# Designing a minibinder for a Staphylococcus ADP-ribosyl hydrolase

Binding a site lined with carboxylates poses a chemical problem: these groups are well hydrated, and a partner that displaces their water has to offer something in return. Here they lie among glycine-rich loops and exposed aromatic rings on ADP-ribosyl-[dinitrogen reductase] hydrolase from Staphylococcus. The binder is a helical protein of 63 residues.

Target sequence: MADYKGMLYGAMVGDALGVPVEFEDRGSFNIDSMIGYGTCNQPPGTWSDDSSLTLCLAENINEQNNIDGLMRKFVCYLNEGYMTPFGIAFGVGNSTKQAIKRYEDGIPAEQCGGTSEYNNGNGALMRIAPLIKCFPPEMSLDHVIEKVIAYTRITHGHPRAIMASIIYIEILRQIAIGYSFKVSVENTEKELNKYLKSNPVLFNEFESYYERIFQPEFYQLPQSYINSSGYVVDTLEAALWCIGNTDNFKDAVLKAVNLGEDTDTVGSVAGAIAGLLYGFDTIPEKWVETLVSKADFEPIILTFIKD

Starting binder: DPILDLVKEIVEGYGDLKNPPLNKMYQALVDEVKERQKKGPVTFEEAEALAKRYISRFFKANR

Modelled complex:
Amino acid sequence: MADYKGMLYGAMVGDALGVPVEFEDRGSFNIDSMIGYGTCNQPPGTWSDDSSLTLCLAENINEQNNIDGLMRKFVCYLNEGYMTPFGIAFGVGNSTKQAIKRYEDGIPAEQCGGTSEYNNGNGALMRIAPLIKCFPPEMSLDHVIEKVIAYTRITHGHPRAIMASIIYIEILRQIAIGYSFKVSVENTEKELNKYLKSNPVLFNEFESYYERIFQPEFYQLPQSYINSSGYVVDTLEAALWCIGNTDNFKDAVLKAVNLGEDTDTVGSVAGAIAGLLYGFDTIPEKWVETLVSKADFEPIILTFIKD
Amino acid sequence: DPILDLVKEIVEGYGDLKNPPLNKMYQALVDEVKERQKKGPVTFEEAEALAKRYISRFFKANR
Repeated sequence: MADYKGMLYGAMVGDALGVPVEFEDRGSFNIDSMIGYGTCNQPPGTWSDDSSLTLCLAENINEQNNIDGLMRKFVCYLNEGYMTPFGIAFGVGNSTKQAIKRYEDGIPAEQCGGTSEYNNGNGALMRIAPLIKCFPPEMSLDHVIEKVIAYTRITHGHPRAIMASIIYIEILRQIAIGYSFKVSVENTEKELNKYLKSNPVLFNEFESYYERIFQPEFYQLPQSYINSSGYVVDTLEAALWCIGNTDNFKDAVLKAVNLGEDTDTVGSVAGAIAGLLYGFDTIPEKWVETLVSKADFEPIILTFIKD
Repeated sequence: DPILDLVKEIVEGYGDLKNPPLNKMYQALVDEVKERQKKGPVTFEEAEALAKRYISRFFKANR
């Protein structure tokens, strides 16, 4: 059975590691533990909107609900601080906020995501990982892609952001089957080249913006060629580069956070991969114990990993 | 100005500058580069770092 506990805790640990150093320049810091305070002035183990929205999706899946169910949880998150460490949503991304407001105005969930190039932040990518639980190994990639589009476009409707979610989910799905990271990336390229030819808009995004992560030479690039910004392509590239250049959970997420810039999201995206790949038991126990409000979110994770 | 040309090329990699929110971020970046140029030469490395910081904050805020 795939280590979904490792995936979810890995994402939350990666998020919480990054929170204190968010927006810091590369090279101006180097963390080796779960510190606190810093740029956000929050206690050690404080997680952010990355983990909030991830937990909302995990809970929605536990309830066997749909995209309307998920958007209703996002409304509660935004307006009531639902699924937050301290009962308050702050720093919510504008693309996510605008999509939630469209939903409150009566726009169908599948139409709420912005479709402009400025809507290509990482706000869907950062919360999409729990969706892999919905995809048994025998499910056709067509059905996988359809569902990933549906769950991404509720907040992020541009095909570039959608394509990032598709790539990320398929890599996670390959890892969940039992392949190594390298083979999972190779299989993802093979499968997407096959299945996306019938969707020219998504295929164009795949070829134009995501080519280098599938080249072995990408994983040989020095750190100076790796951007770790909130742009969805940069975030995905940085996370994959960190996984490909490490061999354990701890080093992977520390490398991701120490890239600087969008530290909590690169950390979270890499943390989900590393947690699934290496397993929950490889996550430093102290980091898991330091996560704030664990008693509140742990029942969601324990329900999610059943069956 | 080769510095401003570099900054423009970097930002254009993220989207069309006719897009109003991207243009607004780009103009703020250009204004800061010009302010720094009044105080002394700005290297390509410094301009690239500044552009990356603006882009990172822009997409973080707009996620």

All structures and binding effects here are computed and would need experiments to confirm them. Every change is to the binder, and each variant is built on, and compared with, the best design so far.

## Helix 3 and the contacts around it

The first variant combines K18D, S56R and F59Q, and is predicted to be strongly affinity-reducing. In the starting binder, Lys18 has no steady contact, Ser56 rests against the target's Ser229 and Glu261, and Phe59 fills a patch formed by the target's Tyr118, Asn120, Gly121, Gly230 and Tyr231. Glycines let a flat ring approach the backbone closely, so a polar glutamine may suit the patch poorly, while arginine may crowd position 56. The variant cannot be placed reliably on the target, so neither idea can be checked.

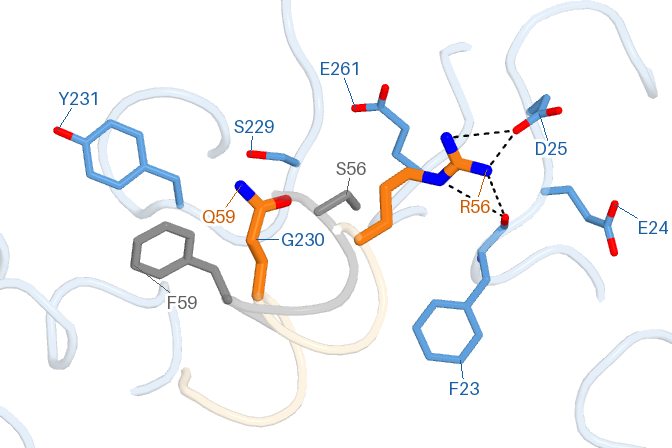
F59Q and S56R near the target's Phe23, Ser229, Tyr231 and Glu261, with old side chains gray, new ones orange and target residues blue. Only one of the repeated predictions is pictured each time, with dashes for its possible hydrogen bonds; the discussion ignores those that don't recur across predictions.

L22I, K34R and S56T together give a predicted improvement on the best design so far. In binder helix 2, Leu22 only grazes the target's Glu117 and Tyr118, whereas Ile22 packs against both. Thr56 keeps the serine's contacts and, with its extra methyl group, also reaches the target's Phe23. Neither lysine nor arginine at binder position 34 engages the target steadily. Closer packing is a plausible explanation, though no single change can take the credit. All three are carried forward.

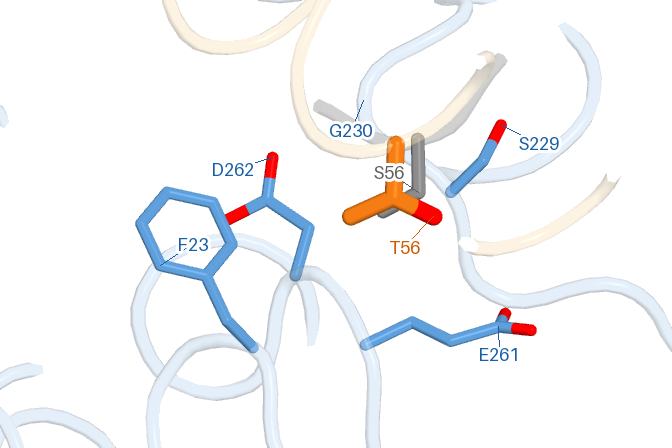
S56T beside the target's Phe23, Ser229, Glu261 and Asp262.

With E12K applied, predicted binding is essentially maintained. Neither side chain at this helix 1 position has a steady partner on the target, which probably explains why reversing the charge matters so little. The binder keeps Glu12.

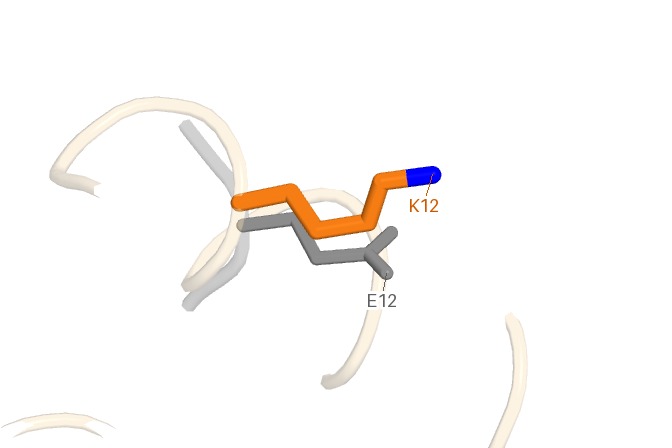
E12K, with no target residue close enough to be drawn.

The N19A variant underperforms the best design so far in the prediction. Asn19, in a binder loop, hydrogen-bonds to the target's Ser116, which alanine's methyl group cannot do. The binder's Ile22 also loses its packing on the target's Glu117, suggesting that the asparagine helps seat this whole edge. Asn19 stays.

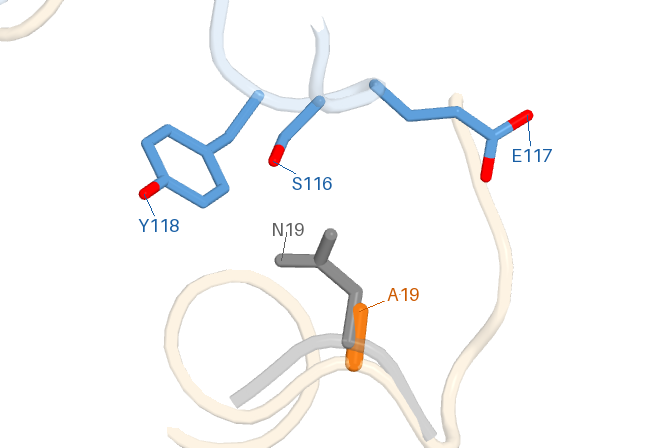
N19A next to the target's Ser116, Glu117 and Tyr118.

## The tyrosine patch and Asp25 of the target

Y14F, I22M and F59L together seem to diminish computed affinity sharply, and are not kept. Phenylalanine lacks the hydroxyl with which the binder's Tyr14 hydrogen-bonds to the target's Asp234 while lying against Tyr231. Methionine is more flexible than the branched Ile22, and leucine lacks the flat face of Phe59. Any of these could contribute, but no dependable pose emerges to show which.

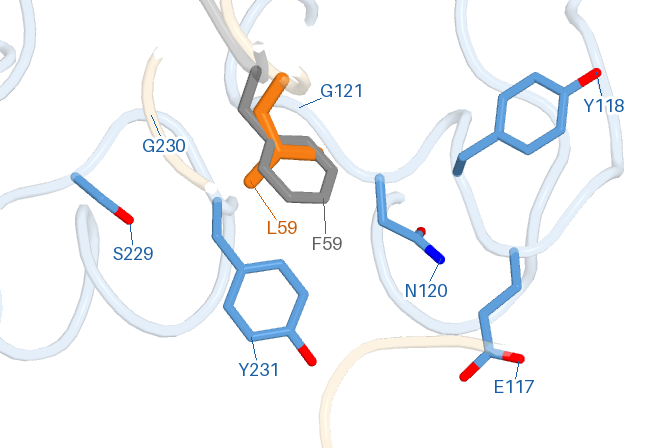
F59L among the target's Tyr118, Asn120, Gly121, Gly230 and Tyr231.

R53F is classed as affinity-reducing in the prediction. Arg53, on binder helix 3, forms a salt bridge with the target's Asp25, while the phenyl ring finds no steady contact. The change apparently gives up a charge pair for nothing, and the arginine is retained.

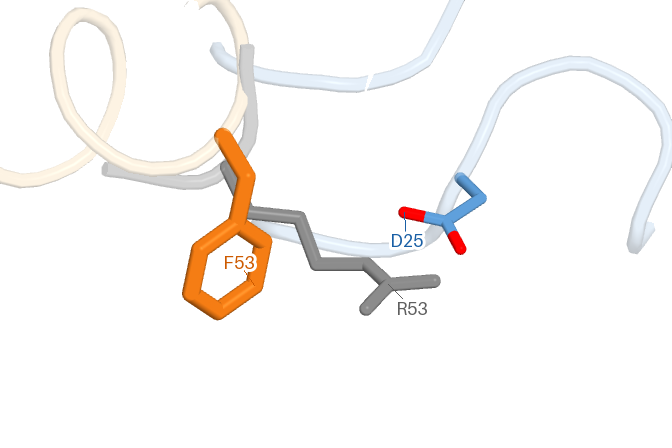
R53F near the target's Asp25.

F58W is a large predicted regression from the best design so far. Like the binder's Phe58, tryptophan packs against the target's Tyr118. However, the binder's Phe59 loses its own contact with that tyrosine, and Asn19 loses its hydrogen bond to the target's Ser116. The larger ring probably unsettles its neighbors, so Phe58 remains.

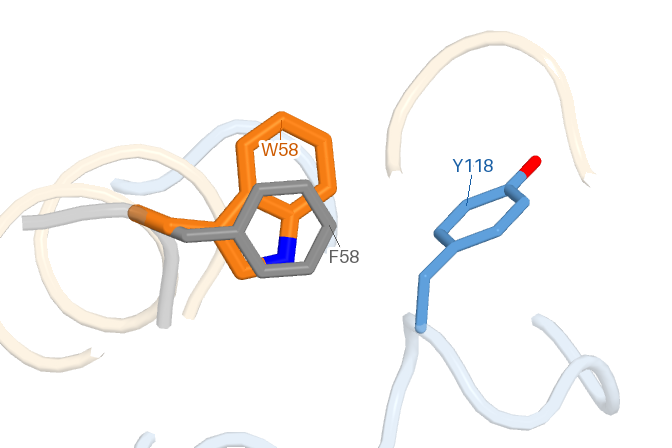
F58W against the target's Tyr118.

With G15A, F58M and F59M applied, binding is expected to be greatly reduced, and the variant is dropped. Binder Gly15, a loop residue that just brushes the target's Glu117, gains a methyl group, and both phenylalanines on the target's Tyr118 become flexible chains. Hydrophobicity without ring shape may be insufficient here, although the pose is too uncertain to interpret and the changes are not separated.

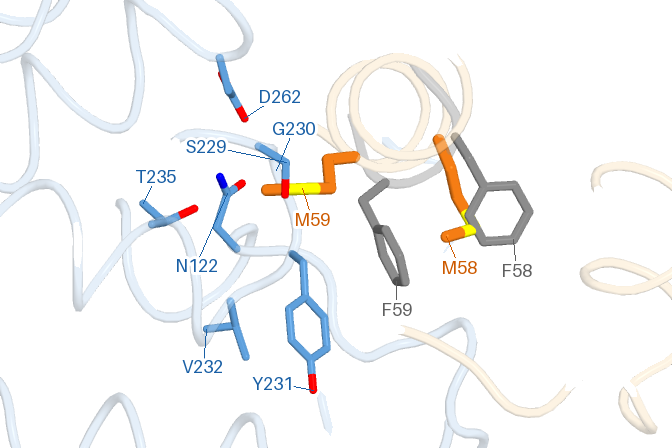
F59M and F58M, with the variant laid onto the earlier design's pose, near the target's Asn122, Ser229, Gly230 and Tyr231.

The A49L variant is predicted to outperform the best design so far. Ala49, on binder helix 3, has no steady contact, but leucine reaches the target's Asp25, the partner of the binder's Arg53 one turn along. Leucine cannot pair with a charge, so the benefit presumably comes from added packing, perhaps with some sheltering of the salt bridge. A49L is carried forward.

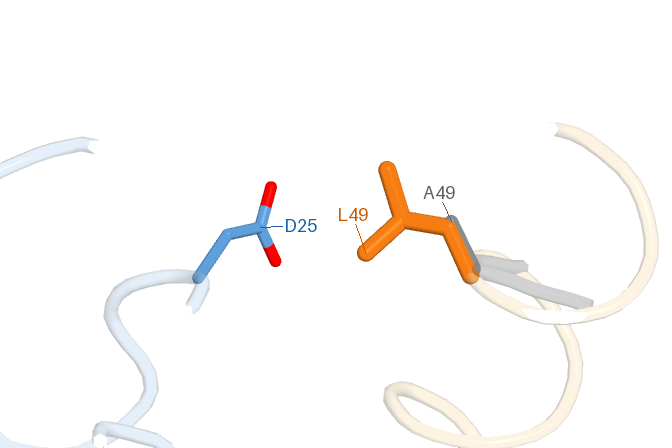
A49L beside the target's Asp25.

## The acidic pocket and the binder's C-terminus

K52Q, R53D and R63H together seem to weaken predicted affinity severely. Binder Gln52 replaces a lysine lying near the target's like-charged Arg26, and packs on its Asn227. But binder Asp53 now faces the target's Asp25, turning attraction into repulsion, and Leu49 loses its contact there. The binder's terminal Arg63 forms salt bridges with the target's Asp49 and Asp50; histidine, shorter and mostly neutral, manages a hydrogen bond to Asp49 but neither bridge. The lost charge pairs likely outweigh any relief at position 52, and none of the changes is kept.

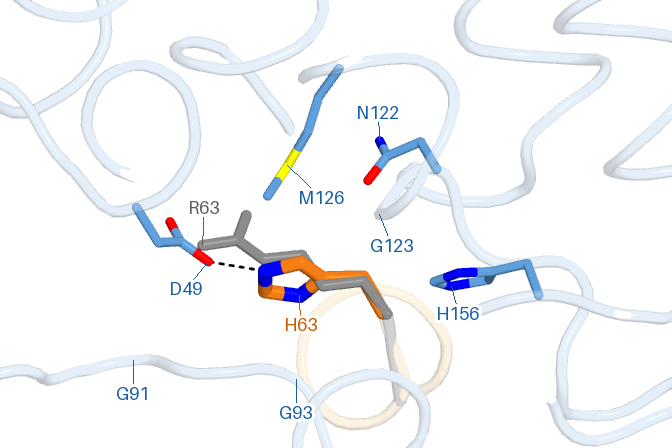
R63H among the target's Asp49, Gly93, Gly123, Met126 and His156.

Y14R, G15A and R63M are jointly classed as affinity-reducing in the model, and are discarded. Binder Arg14 still packs on the target's Tyr231, forms a salt bridge with Asp234 and makes a backbone hydrogen bond to Arg160. Binder Ala15 packs on the target's Glu117 as Ile22 loses that contact, and Lys60 gains a hydrogen bond to the target's Thr265. Binder Met63 preserves the backbone bonds to the target's Ser95 and Thr96 and the packing on Met126, but cannot pair with Asp49 or Asp50. As with histidine, the missing charge is a likely cost, though it is not isolated.

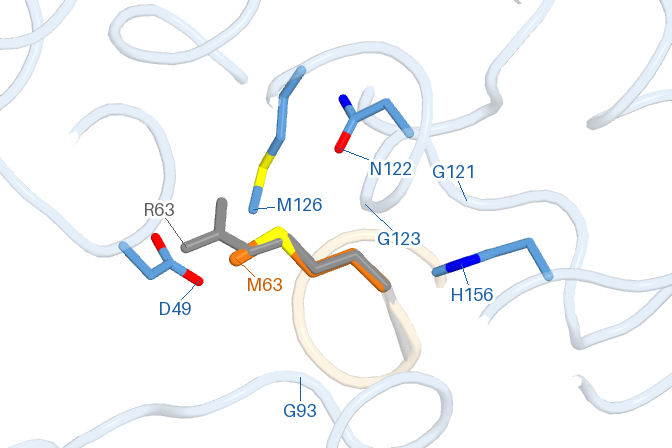
R63M near the target's Asp49, Gly123, Met126 and His156.

K60Q is a predicted step back from the best design so far. The binder's Lys60 lays its chain along the target's Phe23 and forms salt bridges with Glu22, Asp262 and Asp264. Glutamine keeps the Phe23 contact and hydrogen-bonds to Glu22, but a neutral amide probably compensates this acidic cluster poorly. The binder's Arg63 also trades a backbone bond to the target's Ser95 for one to His156. Lys60 stays.

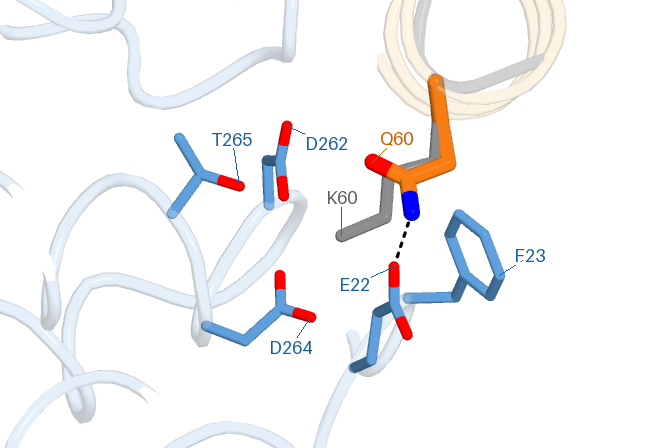
K60Q facing the target's Glu22, Phe23, Asp262 and Asp264.

With Y14F, K60R and A61P applied, predicted binding falls steeply and no trustworthy pose remains. Binder position 14 again loses its hydroxyl, and position 60 keeps its charge in a bulkier form. The binder's Ala61 hydrogen-bonds through its backbone to the target's Asn94; proline has no amide hydrogen and could distort the end of helix 3. The variant is rejected, but says little about arginine alone.

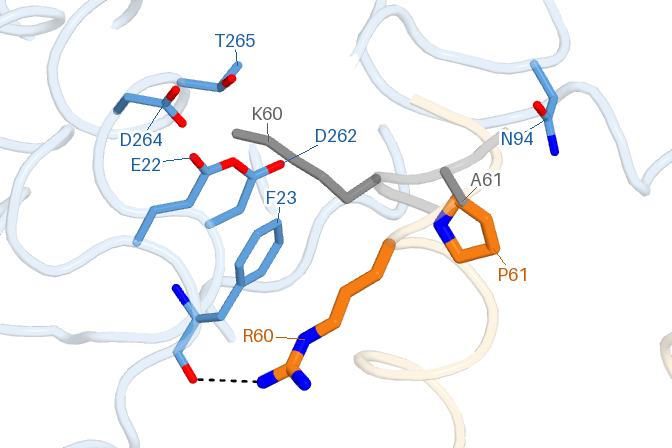
K60R and A61P near the target's Glu22, Asn94, Asp262 and Asp264.

## The edges of the interface

The variant with N19I, K52A and R57M is modelled as far underperforming the best design so far. Binder Ile19 packs on the target's Glu117 and Tyr118 but gives up the hydrogen bond to Ser116. Binder Ala52 removes the like charge near the target's Arg26 and hardly reaches Glu261, while Met57 packs on the target's Phe23 as Arg57 does. The lost hydrogen bond echoes N19A, but the contacts do not fully explain so large a drop. These changes are set aside.

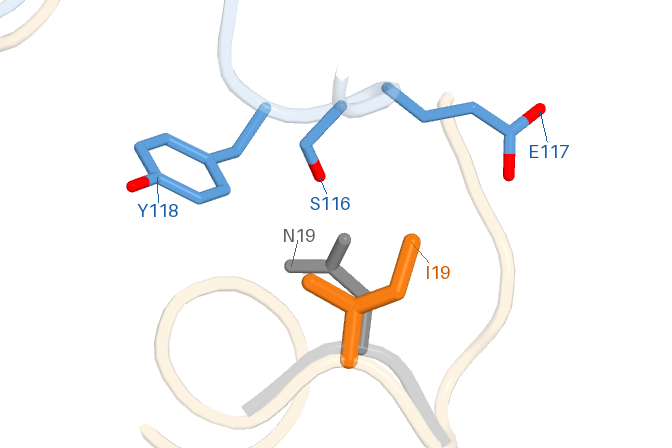
N19I beside the target's Ser116, Glu117 and Tyr118.

N19W, I22Y and A61H together appear to cut computed affinity heavily, and are not adopted. Binder Trp19 exchanges the bond to the target's Ser116 for packing on Tyr118, Tyr22 loses the isoleucine's contacts, and His61 keeps only part of the backbone bonding to the target's Asn94. The binder's Lys52 gains a hydrogen bond to the target's Asn227, but Asp16 and Leu49 lose their holds on the target's Glu117 and Asp25. The added bulk may shift the binder's seating.

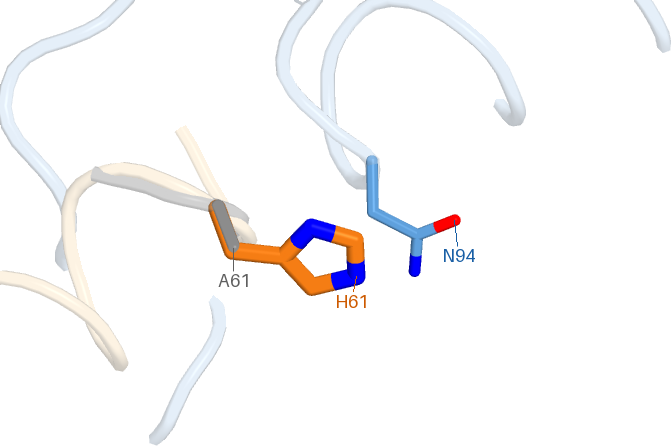
A61H next to the target's Asn94.

## What this target wants

The best design overall carries L22I, K34R, S56T and A49L. It is predicted to bind far better than the starting binder, with a confidently modelled interface.

Final binder: DPILDLVKEIVEGYGDLKNPPINKMYQALVDEVRERQKKGPVTFEEAELLAKRYITRFFKANR

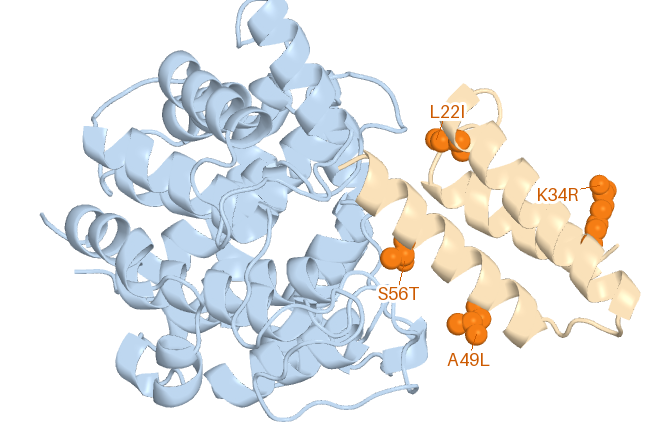
The whole final complex, target pale blue and binder pale orange, with side chains that differ from the start as orange spheres.

The predictions favor positive binder side chains facing the target's carboxylates: Lys60 at Glu22, Asp262 and Asp264, Arg53 at Asp25, and Arg63 at Asp49 and Asp50. They also favor the binder's Phe58 and Phe59 on the target's Tyr118 patch, Tyr14 toward its Asp234, and Asn19 as a partner for its Ser116. Binder residues 61 to 63 should keep their backbone free to bond with target residues 94 to 96. Evidence for binder positions 14, 59, 61 and 63 comes only from combined changes.

Around this core, the predicted gains accompany modest additions of packing: Leu49 alone, and Ile22 and Thr56 as part of a set. The predictions argue against neutralizing or reversing the paired charges, enlarging Phe58, or trading the hydrogen bond of Asn19 for a nonpolar side chain.